The binder covers a largely hydrophobic surface of a SnoaL-like domain-containing protein, where helices, strands and loops bring aromatic and aliphatic side chains together, with polar and charged groups nearby. Nothing here has been tested at the bench: the structures and all effects on binding are a model's predictions.

Target sequence: MTVTTTAAEVEFGLLYAEVQQFYSRQMQLFDSFEAEPWAQTFTEDAVFDVPTLPAPVVGRAALASNVRRNAEVHAGSGELLRHWLGMLDARQQSDGTVHTRSYALVYLTPRGGEPRVHRVCVMEDVLVPAPGGWQVAHRLVTRDDLP

Starting binder, an 89-residue minibinder: SKKQTKKLVKGLSPPKQKEANRILKQIAALEKERAEKIAAYQKAIAPLGNDEDSMQGMFVTFDFEAQMDPINKKLTLLEFQLYFLLVMM

Backbone model:
């Protein structure tokens, strides 16, 4: 049996690999608390939407500031964090953006302790083309532990 | 919900719990300030028949919205900071 791969299928495979690489890099930046490089993976006016908040957060500067503050508190905890994205679904749109949906598992390892799943979230993004790859223009995050 | 938030804060390590409580105090203070400004607005607009579209009503309403914007913006940022601490960090 011969498998015939179309140009469209090859293009999707390359897109998928680029998006997965983007998220892998983004999550490792987040885990390392590299606030400015992490924030640069978002557009300048990116919208970070969490439905339980009174309003979405707008702007790369707010995202960077938040990570910087939390890095200080986290350093005092002695805990290790890993943000693991999986089950990535990526759909290219006619306008050149990519809409993604993935599961975000937040693992936490206390000092001297066992790793555990801290949170499970669904992450839905709009990615836009940018110099050097992709940027997040819109992120919606929902939590499995909320009704 | 405040009940869900309180439960999540209790699950944090001590330094993160301390920070979450600091943020919650700031949120509570801003919510009180917001409530006071809402009450002041209601007192200012009532003698105008609650007419937001009159000349005087538009000035009162514009001033109120200008005072509320920075409070609401700061509340949004504090709630986001708390969310990251409870969920992502």
């Amino acid at each position: 049996m011969t498998v015939t791969t179309t140009a469209a299928e090859v293009e999707f495979g390359l897109l998928y690999a680029e998006v997965q690489q983007f998220y892998s890099r983004q999550m490792q930046l987040f885990d390392s608390f590299e606030a400015e490089p992490w924030a640069q993976t978002f557009t300048e006016d990116a919208v970070f939407d969490v439905p339980t908040l009174p309003a979405p957060v707008v702007g790369r500067a707010a995202l960077a500031s938040n990570v910087r503050r939390n890095a200080e508190v986290h350093a005092g905890s002695g805990e290790l964090l890993r943000h693991w994205l999986g089950m990535l679904d990526a759909r290219q749109q006619s306008d050149g953006t990519v809409h993604t949906r993935s599961y975000a598992l937040v693992y936490l390892t206390p000092r001297g302790g066992e790793p555990r799943v801290h949170r499970v979230c669904v992450m839905e993004d709009v990615l836009v083309p940018a110099p050097g790859g992709w940027q997040v223009a819109h992120r919606l995050v929902t939590r499995d532990d909320l009704p | 919900s405040k009940k869900q938030t309180k439960k999540l804060v209790k699950g944090l390590s001590p330094p993160k719990q301390k920070e979450a409580n600091r943020i919650l105090k700031q949120i509570a203070a801003l919510e009180k300030e917001r409530a006071e400004k809402i009450a002041a607005y209601q007192k200012a607009i009532a003698p105008l028949g609650n007419d937001e579209d009159s000349m005087q009503g538009m000035f009162v309403t514009f001033d109120f919205e200008a005072q509320m914007d920075p409070i609401n913006k700061k509340l949004t940022l504090l709630e986001f900071q708390l969310y990251f601490l409870l969920v992502m960090m």

Each mutant is built from and compared with the reference, the best design so far. Mutations always refer to the binder.

## Position 84 in helix 3

What does F84R do? The mutant scores far below the reference. The binder's Phe84 nestles among the target's Phe30, Trp38, Phe48 and Asn66, whereas arginine cannot be placed reliably. Burying a charge among aromatic rings is the likely cost.

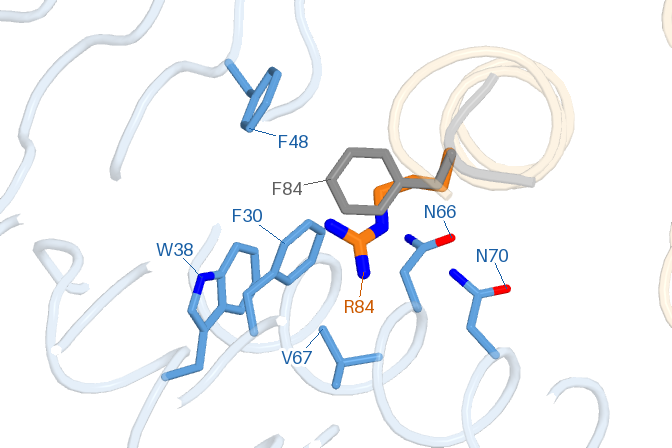
F84R, with the old side chain gray, the new one orange, and target residues including Phe30, Trp38 and Phe48 blue. Only one of the repeated predictions is pictured each time, with dashes for its possible hydrogen bonds; the text follows the consensus of the predictions, so the two can differ.

## Positions 81 and 87

How does Q81K+V87A fare? It scores below the reference. In helix 3, Gln81 grazes the target's Asn66, Arg69 and Asn70, while Val87 rests on its Arg119 and Arg143. The mutant's pose is uncertain. Lysine may be repelled by Arg69, or alanine may offer too little surface.

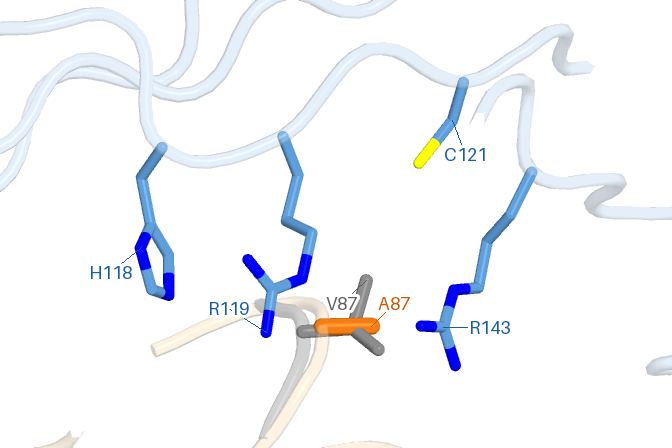
V87A beside the target's Arg119, Cys121 and Arg143.

## Position 79

Does reversing a charge with E79R matter? The score hardly moves. Both side chains lie against the target's Pro54, suggesting that this helix 3 contact uses their carbon stems more than their charged tips.

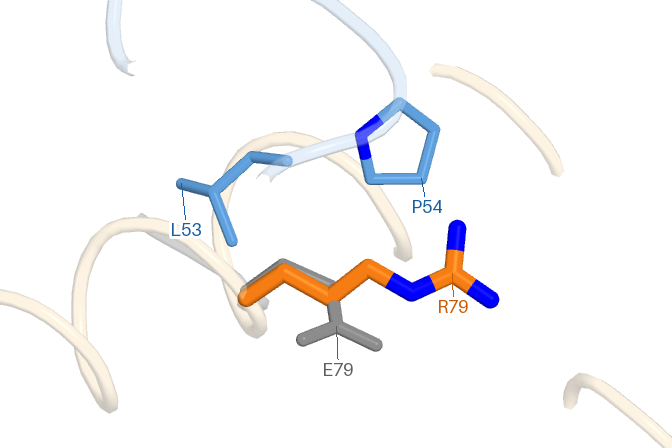
E79R near the target's Leu53 and Pro54.

## Positions 83 and 87

What comes of Y83D+V87D? This pair scores below the reference. Tyr83 in helix 3 leans on the target's Val50, and Val87 on its Arg119 and Arg143, but neither aspartate has a dependable position. Nearby arginines might seem inviting for an acid, yet lost nonpolar packing at either site could outweigh that attraction.

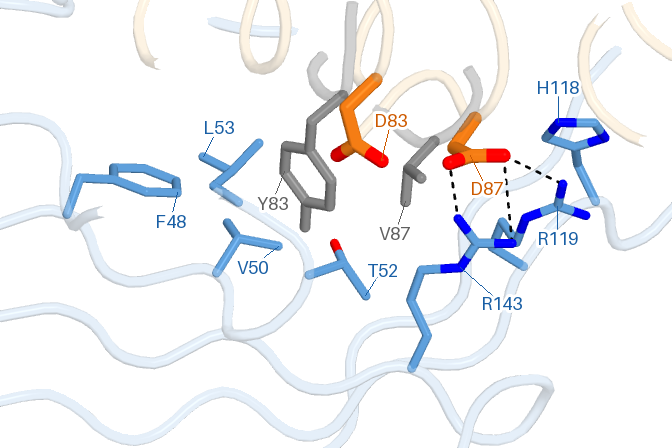
Y83D+V87D with the target's Val50, Leu53, Arg119 and Arg143.

## Positions 77 and 80

What happens when L77W+F80V moves bulk along helix 3? The mutant scores about level with the reference. Phe80 contacts the target's Phe48, Leu53, Val57, Leu63 and Asn66; valine keeps only Leu53 and Val57. Meanwhile, where Leu77 just brushes the target's Ala62, tryptophan settles against Ser65 and Asn66. Gain and loss may cancel, though neither mutation is tried alone.

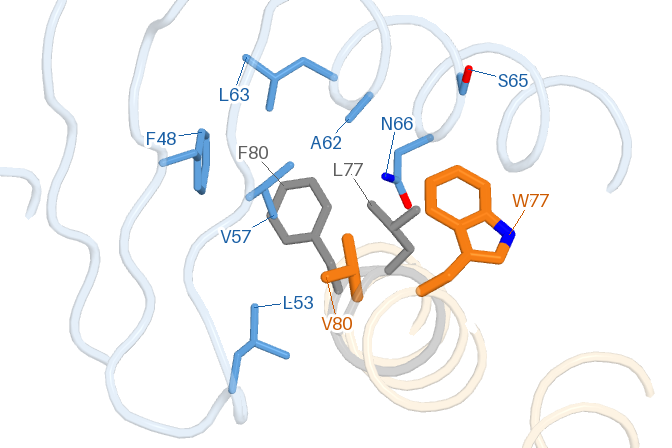
L77W+F80V among the target's Leu53, Val57, Ser65 and Asn66.

## Positions 86 and 87

Where does L86V+V87W land? It scores above the reference and takes its place. Position 86 keeps its backbone hydrogen bonds to the target's His118 and Arg119. Trp87 retains valine's contacts with the target's Arg119 and Arg143 and extends to Cys121 and Asp145. A broad ring can lie well against arginine, a plausible benefit, but the gain belongs to the pair.

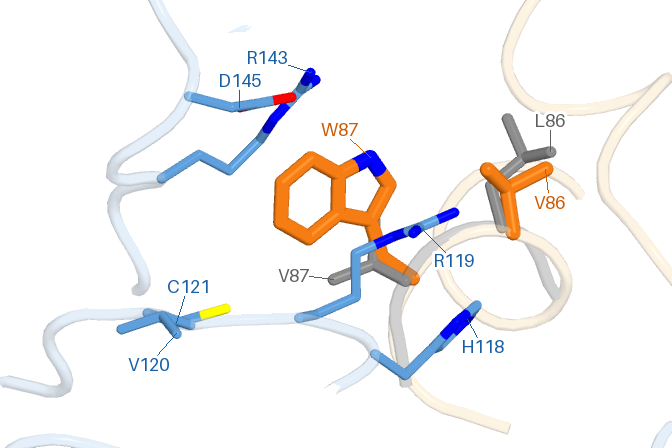
L86V+V87W alongside the target's His118, Arg119, Cys121, Arg143 and Asp145.

## Positions 79 and 87

And E79K+W87F? The score falls below the reference. Lys79 still touches the target's Pro54, while Phe87 keeps its Arg119 and Arg143 but lets go of Cys121 and Asp145. Since arginine is tolerated at 79, suspicion leans toward the phenylalanine, although this pair cannot establish that.

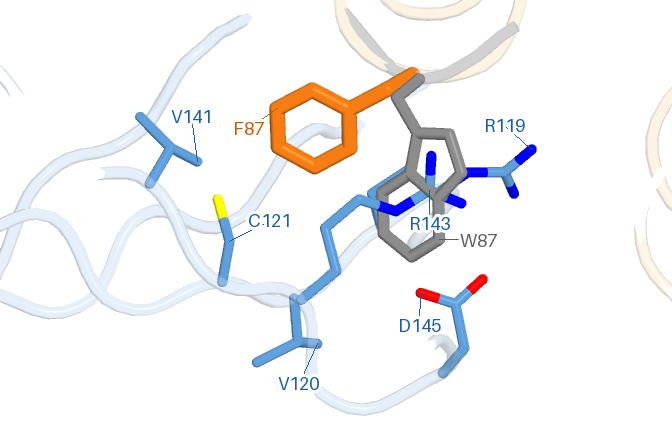
W87F against the target's Arg119, Cys121, Arg143 and Asp145.

## Position 83

What is the effect of Y83W? The mutant scores above the reference and is carried forward. Tyrosine here touches the target's Val50 and Leu53; tryptophan adds Phe48 and Val141. The larger ring probably fills this hydrophobic patch more fully, enough to offset a lost backbone hydrogen bond from the binder's Val86 to the target's His118.

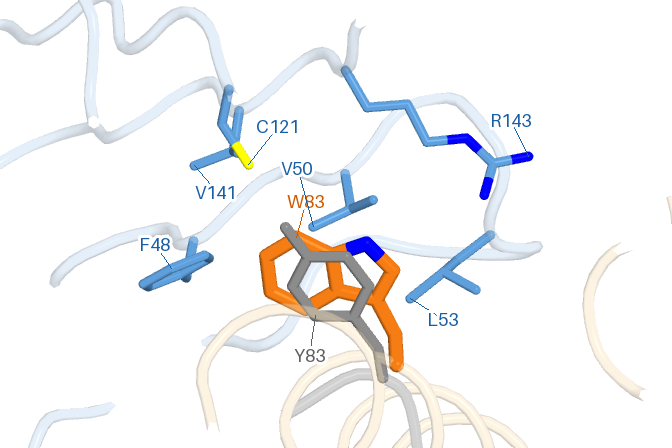
Y83W amid the target's Phe48, Val50, Leu53 and Val141.

## Position 16 in helix 2

How does K16R compare? It scores below the reference. Like lysine, arginine lies on the target's Val73 and His74, hydrogen-bonds to His74 and forms a salt bridge with the target's Glu79. Elsewhere, the binder's Val86 regains its bond to His118, while Phe84 slips off the target's Phe48. The local contacts do not explain the drop.

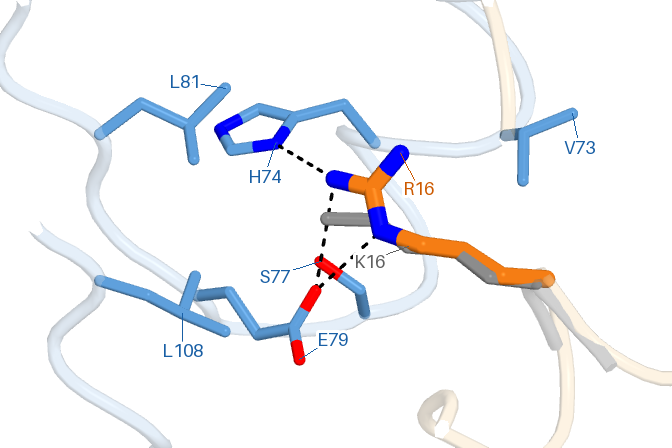
K16R facing the target's Val73, His74 and Glu79.

## Positions 81 and 86

What about Q81R+V86L? The score is essentially unchanged, so the reference stays. Where Gln81 makes only glancing contact, arginine hydrogen-bonds to the target's Asn70 and presses against Arg69, bringing like charges together. These effects may balance. Leu86 bonds to the target's His118 as well as Arg119, through backbone atoms that either side chain leaves available.

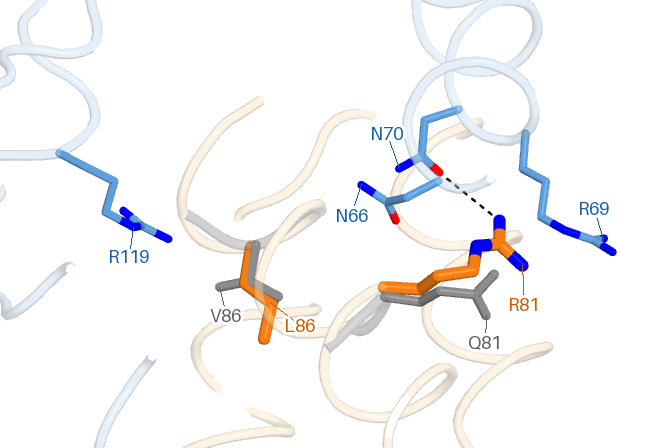
Q81R+V86L with the target's Asn66, Arg69, Asn70 and Arg119.

## Position 4 in helix 1

Does Q4R shift the score? Not appreciably. Gln4 only skims the target's Arg143. Arginine makes a salt bridge with the target's Asp145 but also approaches the positive Arg143, so repulsion may cancel attraction.

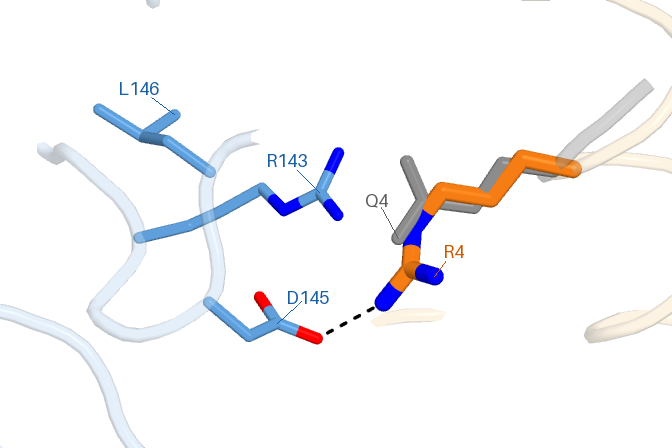
Q4R near the target's Arg143 and Asp145.

## Position 4 again

What does the nonpolar substitution Q4M bring? It scores on a par with the reference. Methionine, like glutamine, hardly meets the target's Arg143. With polar, charged and nonpolar residues scoring alike, this position seems peripheral.

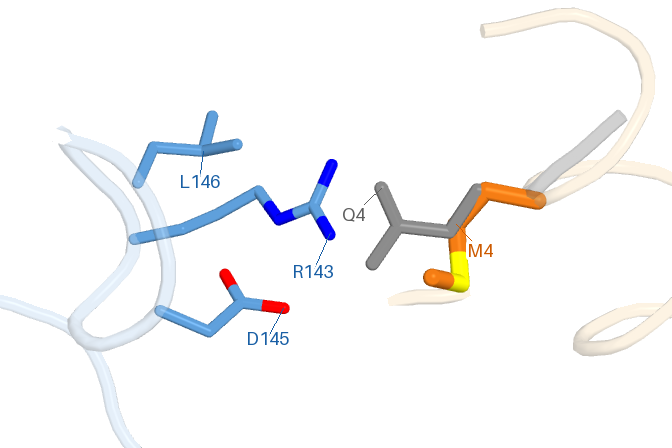
Q4M beside the target's Arg143, Asp145 and Leu146.

## Position 87

What follows from restoring valine with W87V? The mutant scores about the same, and Trp87 stays. Valine holds on to the target's Arg119 but loses Cys121 and Arg143, while the binder's Val86 recovers its backbone bond to His118. That bond may compensate. Tryptophan is evidently dispensable in this background, which cautions against explaining the earlier results at 87 by size alone.

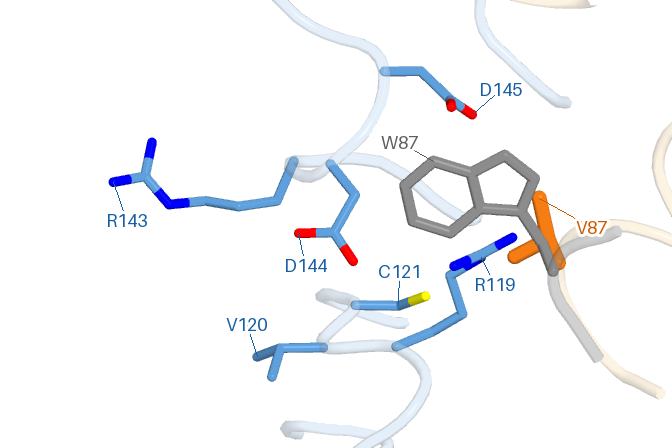
W87V with the target's Arg119, Cys121 and Arg143.

## Positions 83 and 89

How does W83Y+M89S turn out? It scores far below the reference. Tyr83 keeps the target's Val50 and Leu53 but gives up Phe48 and Val141. At the binder's tail, Met89 fits among the target's Phe30, Phe33, Asn70, His74 and Leu81, whereas serine makes only faint contact with Asn70, Leu81 and His118. Undoing Y83W should cost something, and removing methionine's hydrophobic packing probably deepens the loss, though M89S is not tested alone.

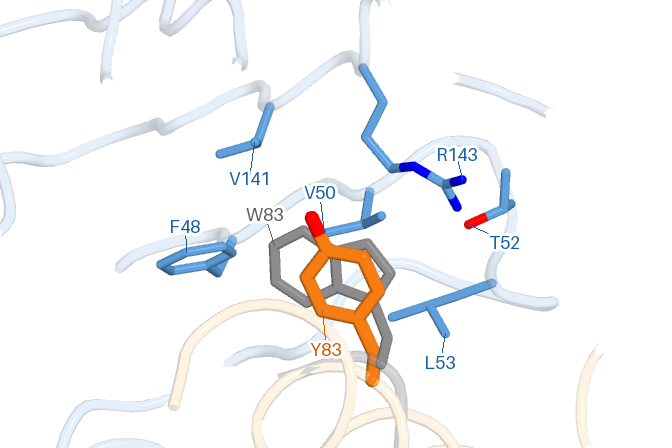
W83Y among the target's Phe48, Val50, Leu53 and Val141.

## Position 80

What does adding a hydroxyl through F80Y do? The mutant scores far below the reference. Tyrosine keeps the target's Val57 and hydrogen-bonds to the backbone of Val58, but abandons Phe48, Leu53, Leu63 and Asn66. The binder's Thr76, Glu79 and Trp83 lose contacts too, despite new ones elsewhere. The hydroxyl probably fits poorly in this nonpolar pocket and displaces the helix, a problem the smaller valine would avoid.

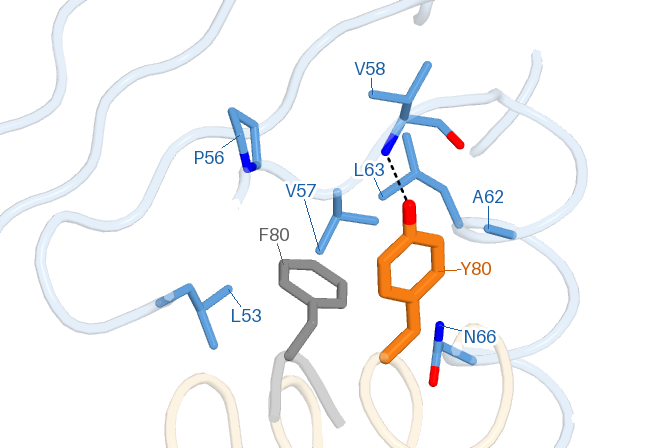
F80Y with the target's Leu53, Val57, Val58, Leu63 and Asn66.

## Position 84 again

How does F84M perform? It scores above the reference and replaces it. Methionine keeps the target's Phe30 and Asn66 while releasing Phe48 and Val67. The binder's Met89 now reaches Val67 and its Val86 bonds to His118 again, though Trp83 leaves the target's Leu53. A flexible side chain that, unlike arginine, remains nonpolar may let its neighbors settle better.

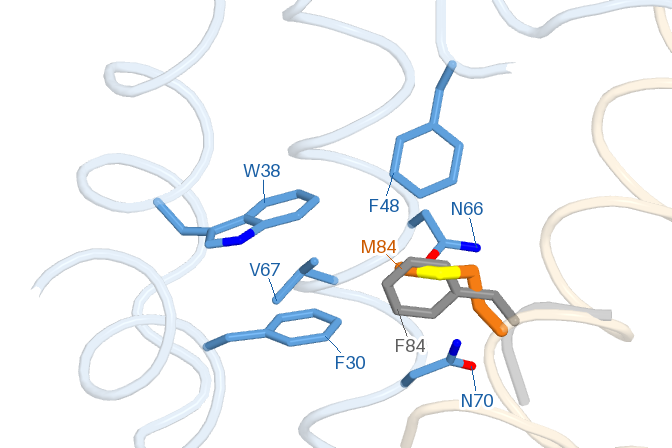
F84M among the target's Phe30, Phe48, Asn66 and Val67.

## Position 19 in helix 2

What results from E19V? The score drops below the reference. Both residues touch the target's Val73, but only glutamate forms a salt bridge with its Arg69. Losing that pairing is the likely cost, even though the binder's Arg22 no longer sits close to the like-charged Arg69.

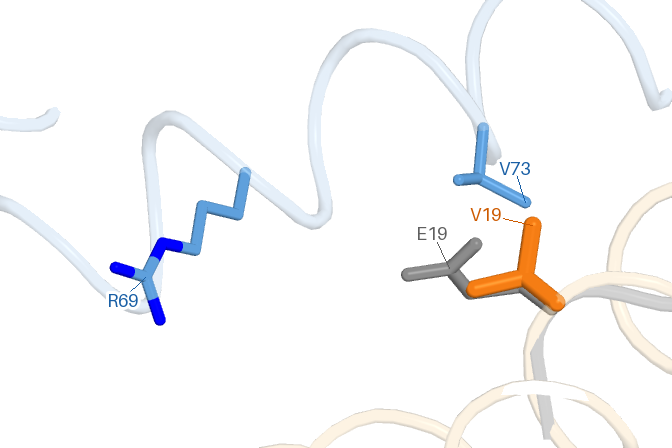
E19V next to the target's Arg69 and Val73.

## Position 76 in helix 3

Where does T76F stand? It scores below the reference. Threonine rests on the target's Ala55; phenylalanine adds Pro54, and the binder's Trp83 regains Leu53. These extra contacts leave the decline unexplained, although a bulky ring may suit this loop poorly.

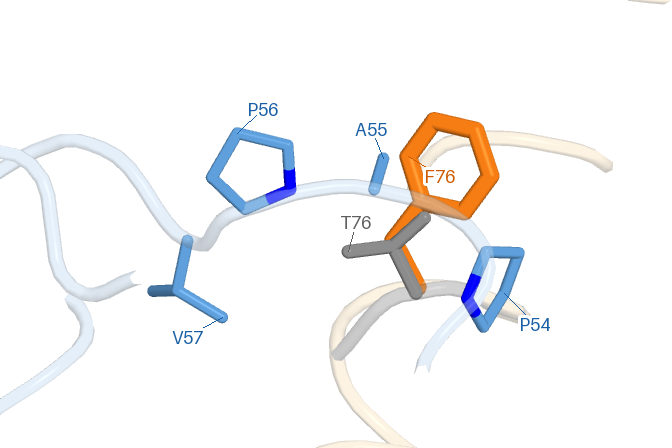
T76F against the target's Pro54, Ala55 and Pro56.

## The design and its target

The best design carries Y83W+F84M+L86V+V87W. It scores far above the starting binder, and its interface is predicted with confidence.

Final sequence: SKKQTKKLVKGLSPPKQKEANRILKQIAALEKERAEKIAAYQKAIAPLGNDEDSMQGMFVTFDFEAQMDPINKKLTLLEFQLWMLVWMM

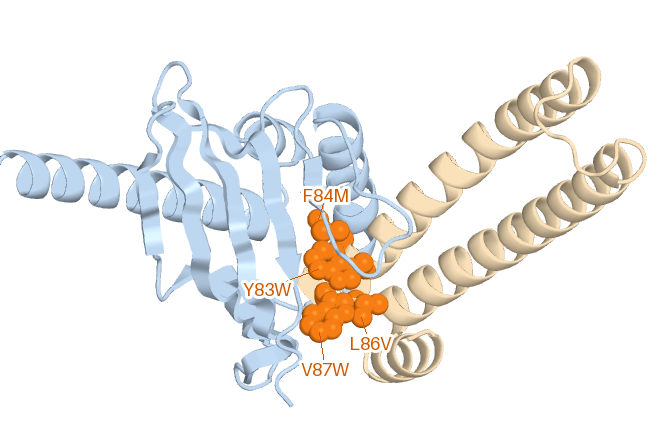
The whole final complex, with the target pale blue, the binder pale orange and the side chains that differ from the start as orange spheres.

The predictions favor a hydrophobic end to helix 3 and a hydrophobic tail. They prefer phenylalanine to tyrosine at binder position 80, by the target's Leu53, Val57 and Leu63; tryptophan at 83, against Phe48, Val50 and Val141; and flexible methionine at 84, against Phe30. Met89, beside the target's Phe30 and Phe33, appears worth keeping, as does Met88, which is never varied but touches Phe30 and Val106 and bonds through its backbone to the target's His83. Position 86 also works through its backbone and appears to accept valine or leucine, while 87 accepts tryptophan or valine against the target's Arg119.

On helix 2, the model favors Lys16 opposite the target's Glu79 and Glu19 opposite its Arg69. Binder position 4 is permissive, and 79 tolerates arginine. The changes predicted to be best avoided are arginine at 84 or 16, tyrosine at 80, valine at 19 and phenylalanine at 76. On the weaker evidence of paired mutations, the same goes for aspartate at 83 or 87, alanine or phenylalanine at 87, and serine at 89.